# Side-chain swaps in a minibinder against a Catenovulum UPF0033 protein

The starting design was a helical minibinder of 74 residues, modelled with its third and fourth helices against a UPF0033 domain-containing protein from Catenovulum. All structures and binding effects described here came from computation, not from measurement.

Target sequence: MEIDQFIDAVGLACPMPILKFKQNTKTLATGSIVKVTTSDPDSVNDFNAYSKHKGYRIIDRSVGSNLFEFIIQI

Starting design: QTEIEKIKKVVDKVSKDKEVVKILKKKSKNEEELKRRVFRELIFNYDDEPLDYILENEDLAYIFFEELKKKFLQ

A model of the two together, with the target as the first chain:
Amino acid sequence: MEIDQFIDAVGLACPMPILKFKQNTKTLATGSIVKVTTSDPDSVNDFNAYSKHKGYRIIDRSVGSNLFEFIIQI
Amino acid sequence: QTEIEKIKKVVDKVSKDKEVVKILKKKSKNEEELKRRVFRELIFNYDDEPLDYILENEDLAYIFFEELKKKFLQ
């Protein structure tokens, strides 16, 4: 699976990873595959809710103790 | 002076949002939590470049939140 964009949001407290995702995906075409990395555990709920709100699809999630990864199709 | 006027215009717009009003009217001793909830609501529901710019900038975001709180003071 090809990743069209990587977004590093490690160190950002929620809800800032969502804002960074939003700003960095403005110019991407619909259907683009984005990988986001975060360190705030609240980002799991935030990305679930945001993707549902926008109609994005979370393809994959990886949950560690201080490292969270999301693969999202916009 | 234009930057504060721009902030006040965004404040006027979002202060009418029913969910923002609901969050700000809650009695909360944790102002940082209150700010996080307001910012999350705004990031999710507004696709507004002036607002996103303000939220990305810590100094502007501080002023923005202070002005927003003033709308709910008597």

From binder helix 3, Ile43 rested against target Pro15, Ile18 and Leu19, and Phe44 against target Ile18, Ala49 and Tyr50. Salt bridges flanked this hydrophobic centre. Binder Arg36 and Arg40 paired with target Asp42 and Asp46, while Glu49 and Asp52 of binder helix 4 paired with target Lys26 and Lys22. Each trial was built on, and compared with, the best design up to that point, called the reference.

## Trial 1: F39M, F44Y and L55A

F39M, F44Y and L55A were predicted to make a far looser binder than the starting reference. Binder Tyr44 reached target His53 and hydrogen-bonded to the backbone of target Tyr50, but left target Ile18. Binder Met39 and Ala55 sat closer to the target than their predecessors, yet the bridge from binder Glu49 to target Lys26 disappeared. The added packing apparently did not offset the losses.

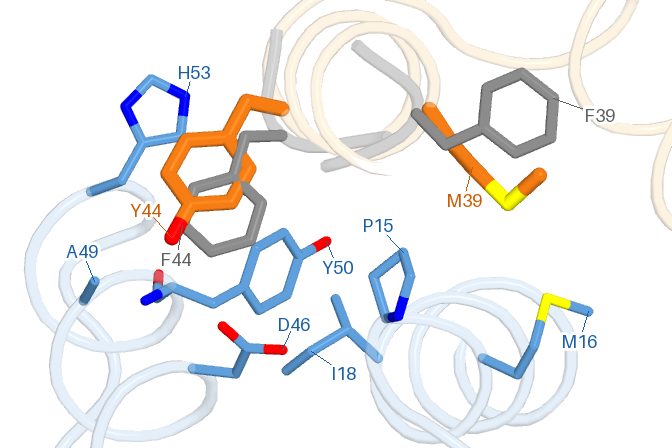
F44Y and F39M near target Pro15, Ile18, Tyr50 and His53, with old side chains gray, new ones orange and target residues blue. These views use one predicted model apiece and draw its polar contacts as dashes; a bond that most other predictions lack is treated as absent in the text.

## Trial 2: R40Y, F44I and E56F

R40Y, F44I and E56F rendered the modelled binder much less potent at binding the target. It could not be placed reliably, so its new contacts were unknown. The swaps removed the charge facing target Asp46, the ring against target Tyr50 and the hydrogen-bonding partner of target Gln23, any of which may have mattered.

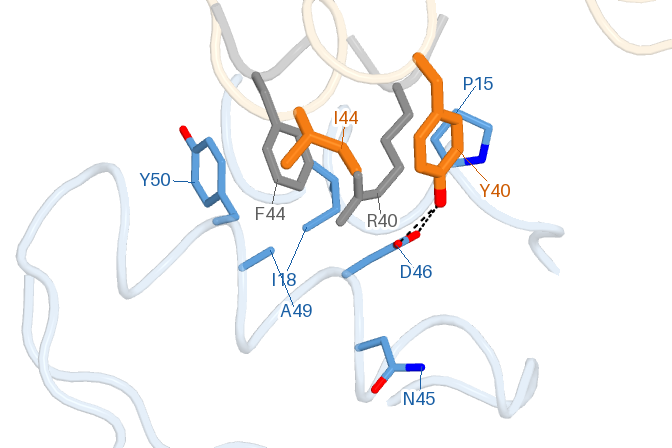
F44I and R40Y with target Pro15, Ile18, Asp46 and Tyr50.

## Trial 3: I43Y, D47W and E49D

With I43Y, D47W and E49D, the binder was expected to bind far less avidly than the reference. No dependable pose emerged. Tyrosine may have been too bulky for the site of binder Ile43, although the tryptophan replacing loop residue Asp47, which had only grazed target Lys22, could also have interfered.

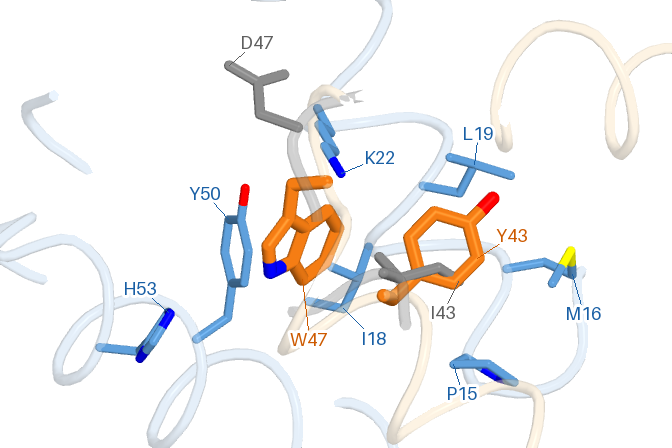
I43Y and D47W, with the variant laid onto the earlier pose beside target Pro15, Ile18, Leu19 and Lys22.

## Trial 4: E49V, D52N and L55K

E49V, D52N and L55K made for a much looser binder in the prediction. Binder Val49 and Asn52 could not keep the salt bridges to target Lys26 and Lys22, while binder Lys55 lay against target Met16. Removing two acids and adding a base probably left helix 4 poorly matched to the target's lysines.

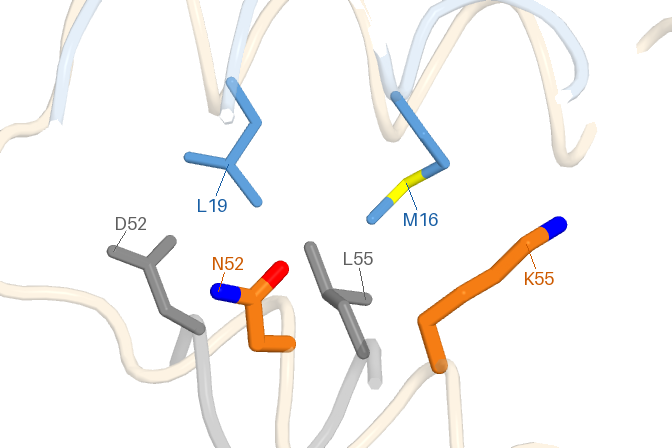
D52N and L55K near target Met16 and Leu19, with the old binder laid onto the new pose.

## Trial 5: R40Q, I43V and N45A

R40Q, I43V and N45A were computed to render the binder less potent at binding. Binder Val43 kept the partners of the isoleucine, but binder Gln40 offered target Asp46 a hydrogen bond in place of a salt bridge. Target His53 lost its hydrogen bonds to binder positions 44 and 45. Weaker polar links were thus a plausible cause, as was the smaller volume of valine.

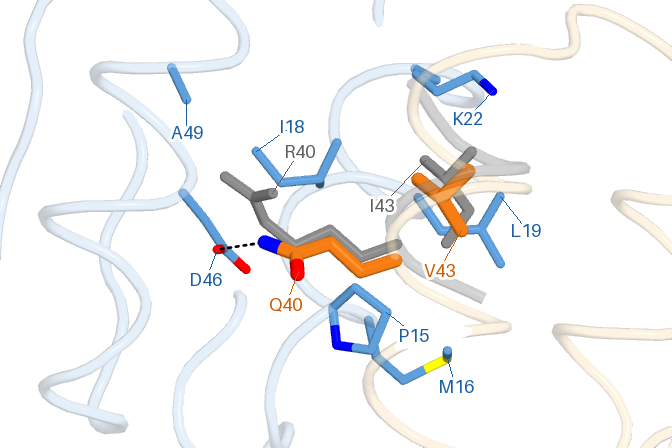
I43V and R40Q with target Pro15, Ile18, Leu19 and Asp46.

## Trial 6: F39I, D47F and D52E

With F39I, D47F and D52E, the binder was predicted to bind much less avidly. Binder Ile39 met target Pro15 and binder Phe47 leaned on target Lys22, but the longer acid at position 52 switched from that lysine to target Lys26 and left target Leu19. Binder Phe44 also lost target Ile18. Conserving the charge at position 52 did not conserve its contacts.

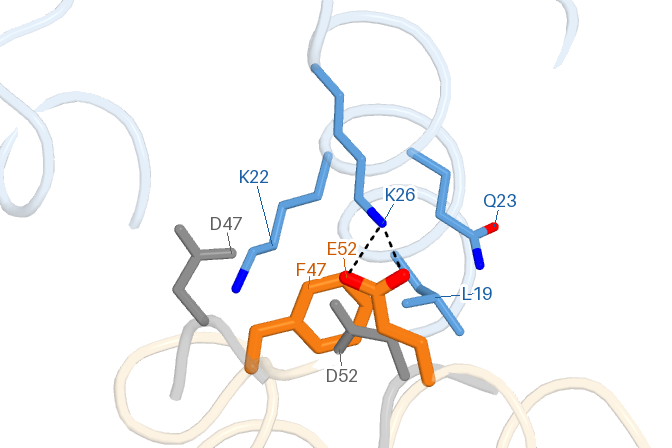
D52E and D47F with target Leu19, Lys22, Gln23 and Lys26.

## Trial 7: I43M, D52Q and E56T

I43M, D52Q and E56T likely made a far looser binder, according to the calculation. The complex was too uncertain for contacts to be read. Helix 4 had lost two acids, including the partner of target Lys22, and a flexible methionine may have fitted target Ile18 and Leu19 less well than the branched isoleucine.

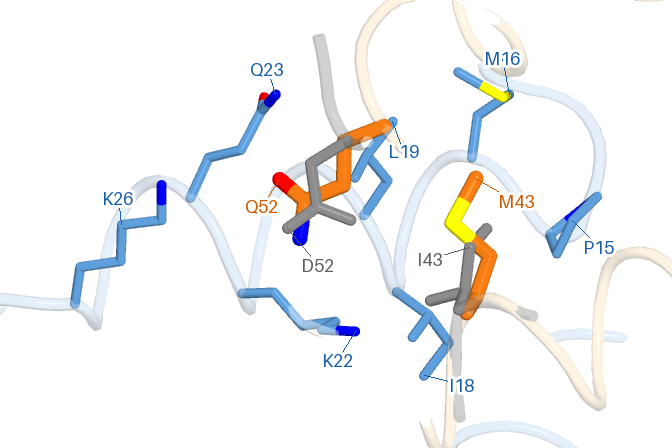
I43M and D52Q with target Ile18, Leu19, Lys22 and Gln23.

## Trial 8: I4M, N45Q and E56A

I4M, N45Q and E56A rendered the binder more potent in predicted binding, and this design became the reference. The contacts did not explain the gain. Binder Met4 lay outside the interface in helix 1, while binder Gln45 and Ala56 gave up hydrogen bonds to target His53 and Gln23, respectively. Those bonds appeared dispensable in this combination.

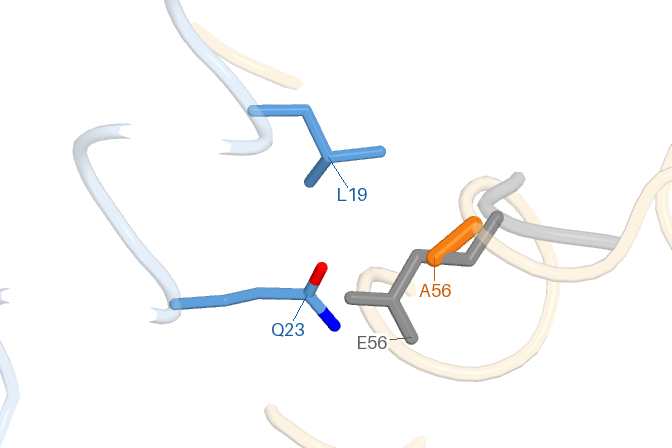
E56A beside target Leu19 and Gln23.

## Trial 9: R40I, I43W and D52A

With R40I, I43W and D52A, the modelled binder bound far less avidly than the new reference. It found no reliable position on the target. The side chains that had bridged to target Asp46 and Lys22 were both gone, and tryptophan may have crowded the hydrophobic centre.

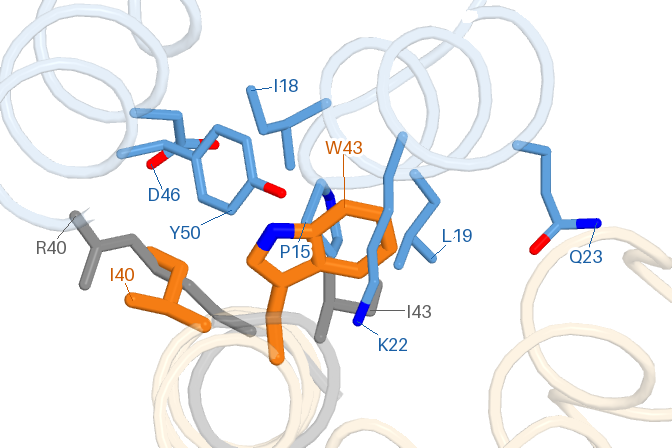
I43W and R40I with target Pro15, Ile18, Leu19 and Asp46.

## Trial 10: F39Y, I43N and F44L

F39Y, I43N and F44L were expected to make a much looser binder. Binder Asn43 retained the backbone hydrogen bond to target Lys22 but none of the packing against target Pro15, Ile18 and Leu19. Binder Leu44 no longer reached target Ile18 or Asp46, and binder Tyr39 remained marginal. The lost nonpolar contact probably outweighed a new hydrogen bond from binder Asp47 to target Tyr50.

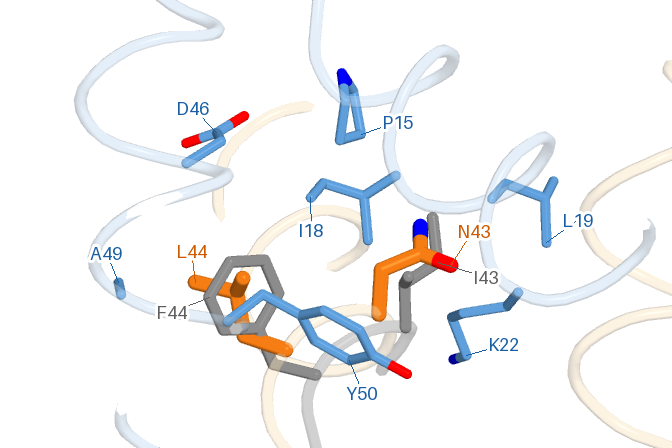
F44L and I43N with target Pro15, Ile18, Leu19, Ala49 and Tyr50.

## Trial 11: K16V, E49D and F72V

K16V, E49D and F72V were predicted to render the binder more potent at binding, and all three passed into the reference. Binder Asp49 kept the salt bridge to target Lys26 and now also nestled against it. That closer fit may have helped, but binder Val16 and Val72, neither in steady contact with the target, could have acted through the fold.

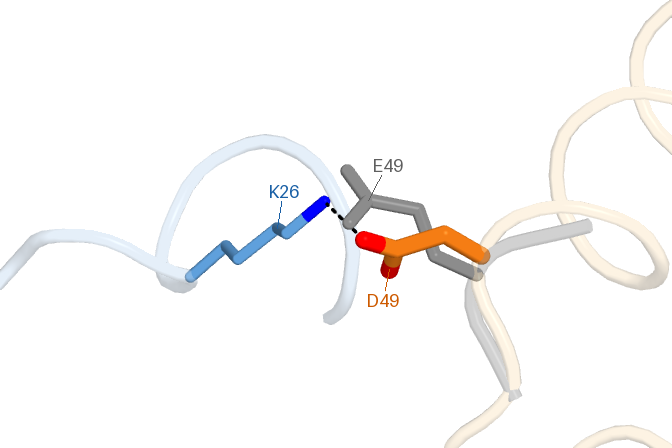
E49D beside target Lys26.

## Trial 12: R36W, R40V and I43F

With R36W, R40V and I43F, the binder was computed to bind much less avidly than the updated reference. Its placement was unresolved. All three original side chains had lain against target Pro15, so two large aromatics may have obstructed helix 3 there, while valine could not pair with target Asp46.

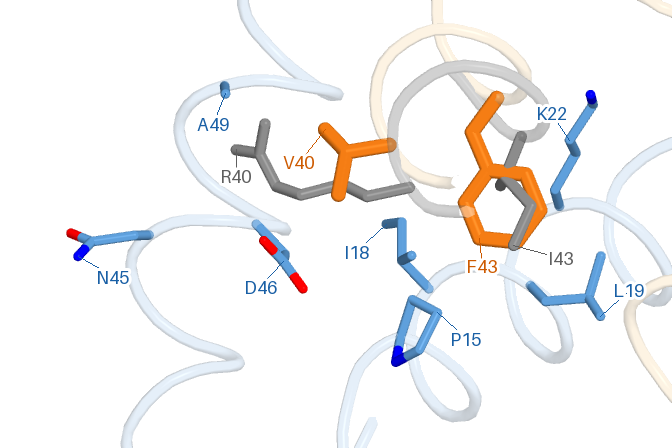
I43F and R40V with target Pro15, Ile18, Leu19 and Asp46.

## Trial 13: E32D, Y46V and D47E

E32D, Y46V and D47E left predicted binding neither appreciably tighter nor looser, and the reference stood. Binder Val46 kept the hydrogen bond to target Lys22, as suited a bond made by the backbone. Binder Asp47 had by now acquired bridges to target Lys22 and Lys54, of which glutamate retained only the latter. Binder position 32 stayed off the interface.

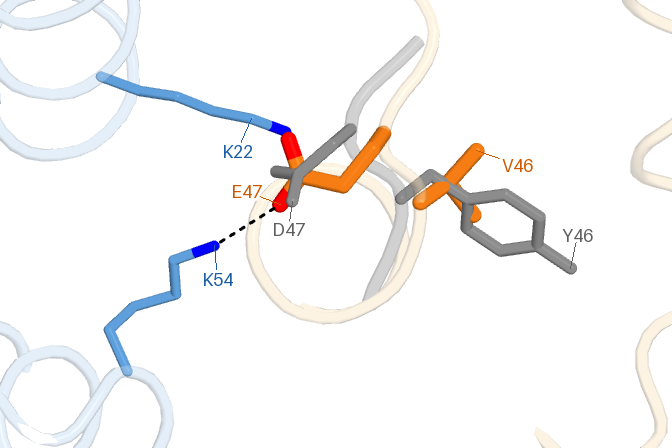
D47E and Y46V with target Lys22 and Lys54.

## Trial 14: D49E, D52Q and L55I

D49E, D52Q and L55I rendered the modelled binder less potent at binding. Binder Glu49 still bridged to target Lys26 but without the close packing, and binder Gln52 stayed on target Leu19 but lost the bridge to target Lys22. Binder Asp47 also parted from target Lys54. Closer contact between binder Ile55 and target Met16 seemed insufficient compensation.

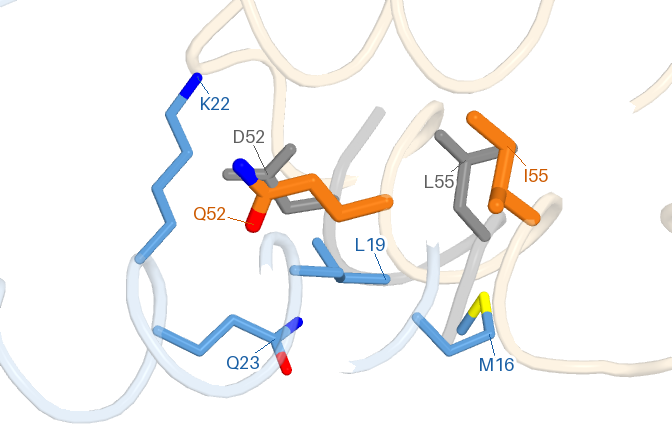
D52Q and L55I with target Met16, Leu19, Lys22 and Gln23.

## Trial 15: E19N, Q45N and K69M

With E19N, Q45N and K69M, the binder was expected to bind far less avidly. Binder positions 19 and 69 had no lasting target contact, and position 45 only brushed target His53 before and after. Binder Phe44 drew away from target Asp46, but the contacts hardly accounted for so large a decline.

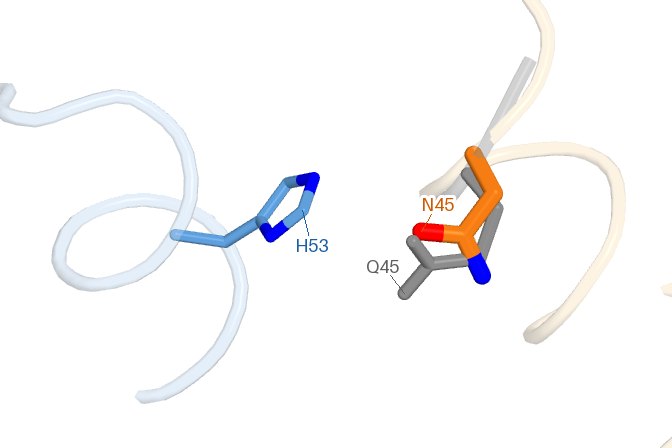
Q45N beside target His53.

## Trial 16: Q45T, D47L and D49K

Q45T, D47L and D49K were predicted to make a much looser binder. The pose shifted, with binder Leu47 lying among target Ile18, Leu19, Lys22 and Tyr50. Binder Ile43 lost target Ile18, binder Arg36 and Arg40 left target Pro15, and binder Thr45 and Lys49 found no stable partner. The leucine may have competed with helix 3 for the hydrophobic patch, while target Lys26 probably repelled the reversed charge.

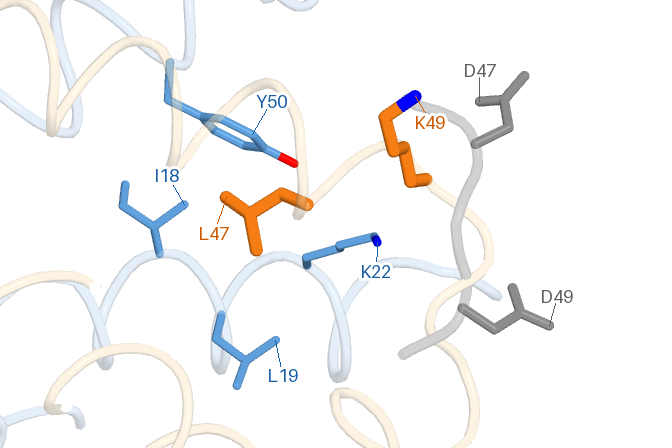
D47L and D49K with target Ile18, Leu19, Lys22 and Tyr50, the old binder laid onto the new pose.

## Trial 17: R36W, I43W and D47S

R36W, I43W and D47S rendered the binder far less potent in computed binding. As with every other aromatic tried at binder position 43, no trustworthy pose resulted, which suggested limited room there. Serine also removed the charge that had engaged target Lys22 and Lys54.

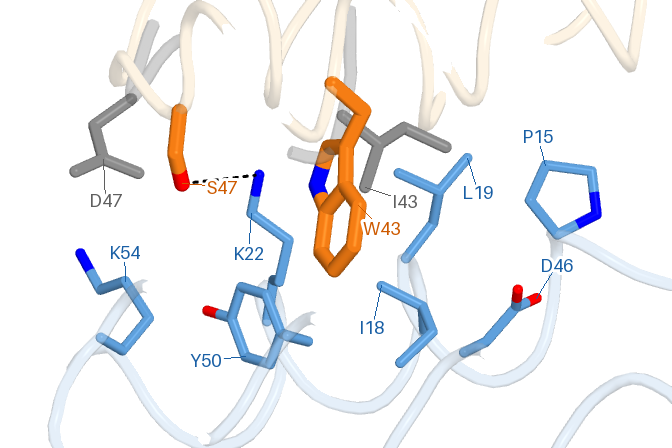
I43W and D47S with target Ile18, Leu19, Lys22 and Lys54.

## Trial 18: R36D, Y46F and L55I

With R36D, Y46F and L55I, the binder was predicted to bind less avidly. Binder Asp36 still touched target Pro15, binder Phe46 kept its backbone bond to target Lys22, and binder Ile55 settled onto target Met16 and Leu19. Binder Phe44 lost contact with target Asp46. A new acid near the target's own aspartates may have been unfavorable, though the contacts showed no clear cause.

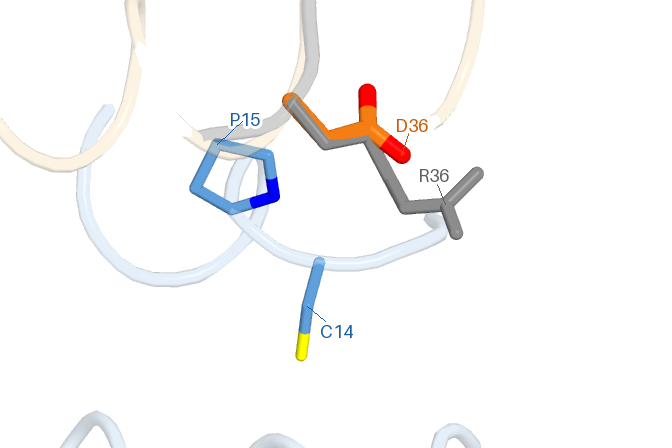
R36D beside target Cys14 and Pro15.

## Trial 19: R40N, Y46D and L55W

R40N, Y46D and L55W made a far looser binder in the prediction, and no pose could be assigned with confidence. The short, neutral asparagine could not reproduce the salt bridge to target Asp46. The new acid in the binder loop, or the added bulk near target Met16 and Leu19, may have contributed as well.

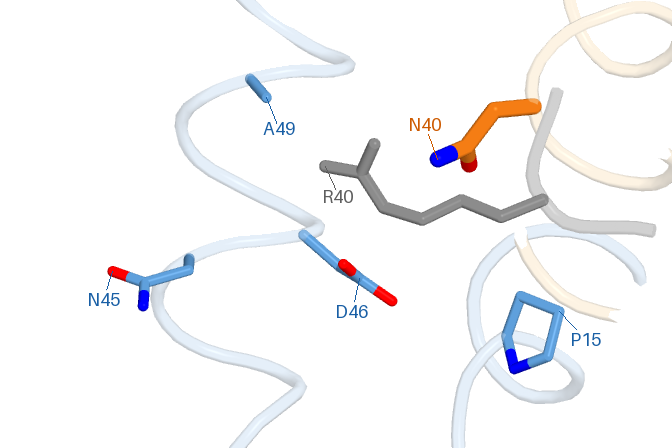
R40N, with the variant laid onto the earlier pose beside target Pro15, Asn45, Asp46 and Ala49.

## The final design and the target's preferences

The best design was that of trial 11, which carried I4M, K16V, N45Q, E49D, E56A and F72V and was predicted to bind far better than the start.

Final design: QTEMEKIKKVVDKVSVDKEVVKILKKKSKNEEELKRRVFRELIFQYDDDPLDYILANEDLAYIFFEELKKKVLQ

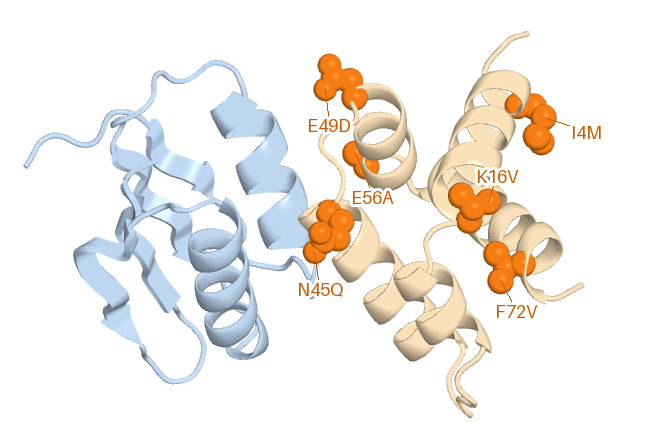
The whole final complex, with the target pale blue, the binder pale orange and side chains that differ from the start as orange spheres.

Because swaps always came in groups, preferences at single positions remained inferences. The predictions favored an unchanged core on binder helix 3: a branched, nonpolar Ile43 against target Pro15, Ile18 and Leu19, an aromatic Phe44 across target Ile18, Ala49 and Tyr50, and a positive Arg40 paired with target Asp46. Beside this core they favored short acids facing the target's lysines, with binder Asp47 at target Lys22 and Lys54, binder Asp49 at target Lys26, and binder Asp52 at target Lys22. Binder position 46 bonded through its backbone and seemed tolerant, while positions 45 and 56 did not need their original hydrogen bonds.

The predictions disfavored designs with bulky or polar residues at binder position 43, replacements for Arg40 or Phe44, or no negative charge at positions 49 or 52. Extra hydrophobic contact from binder positions 39, 47 or 55 never made up for the changes that accompanied it.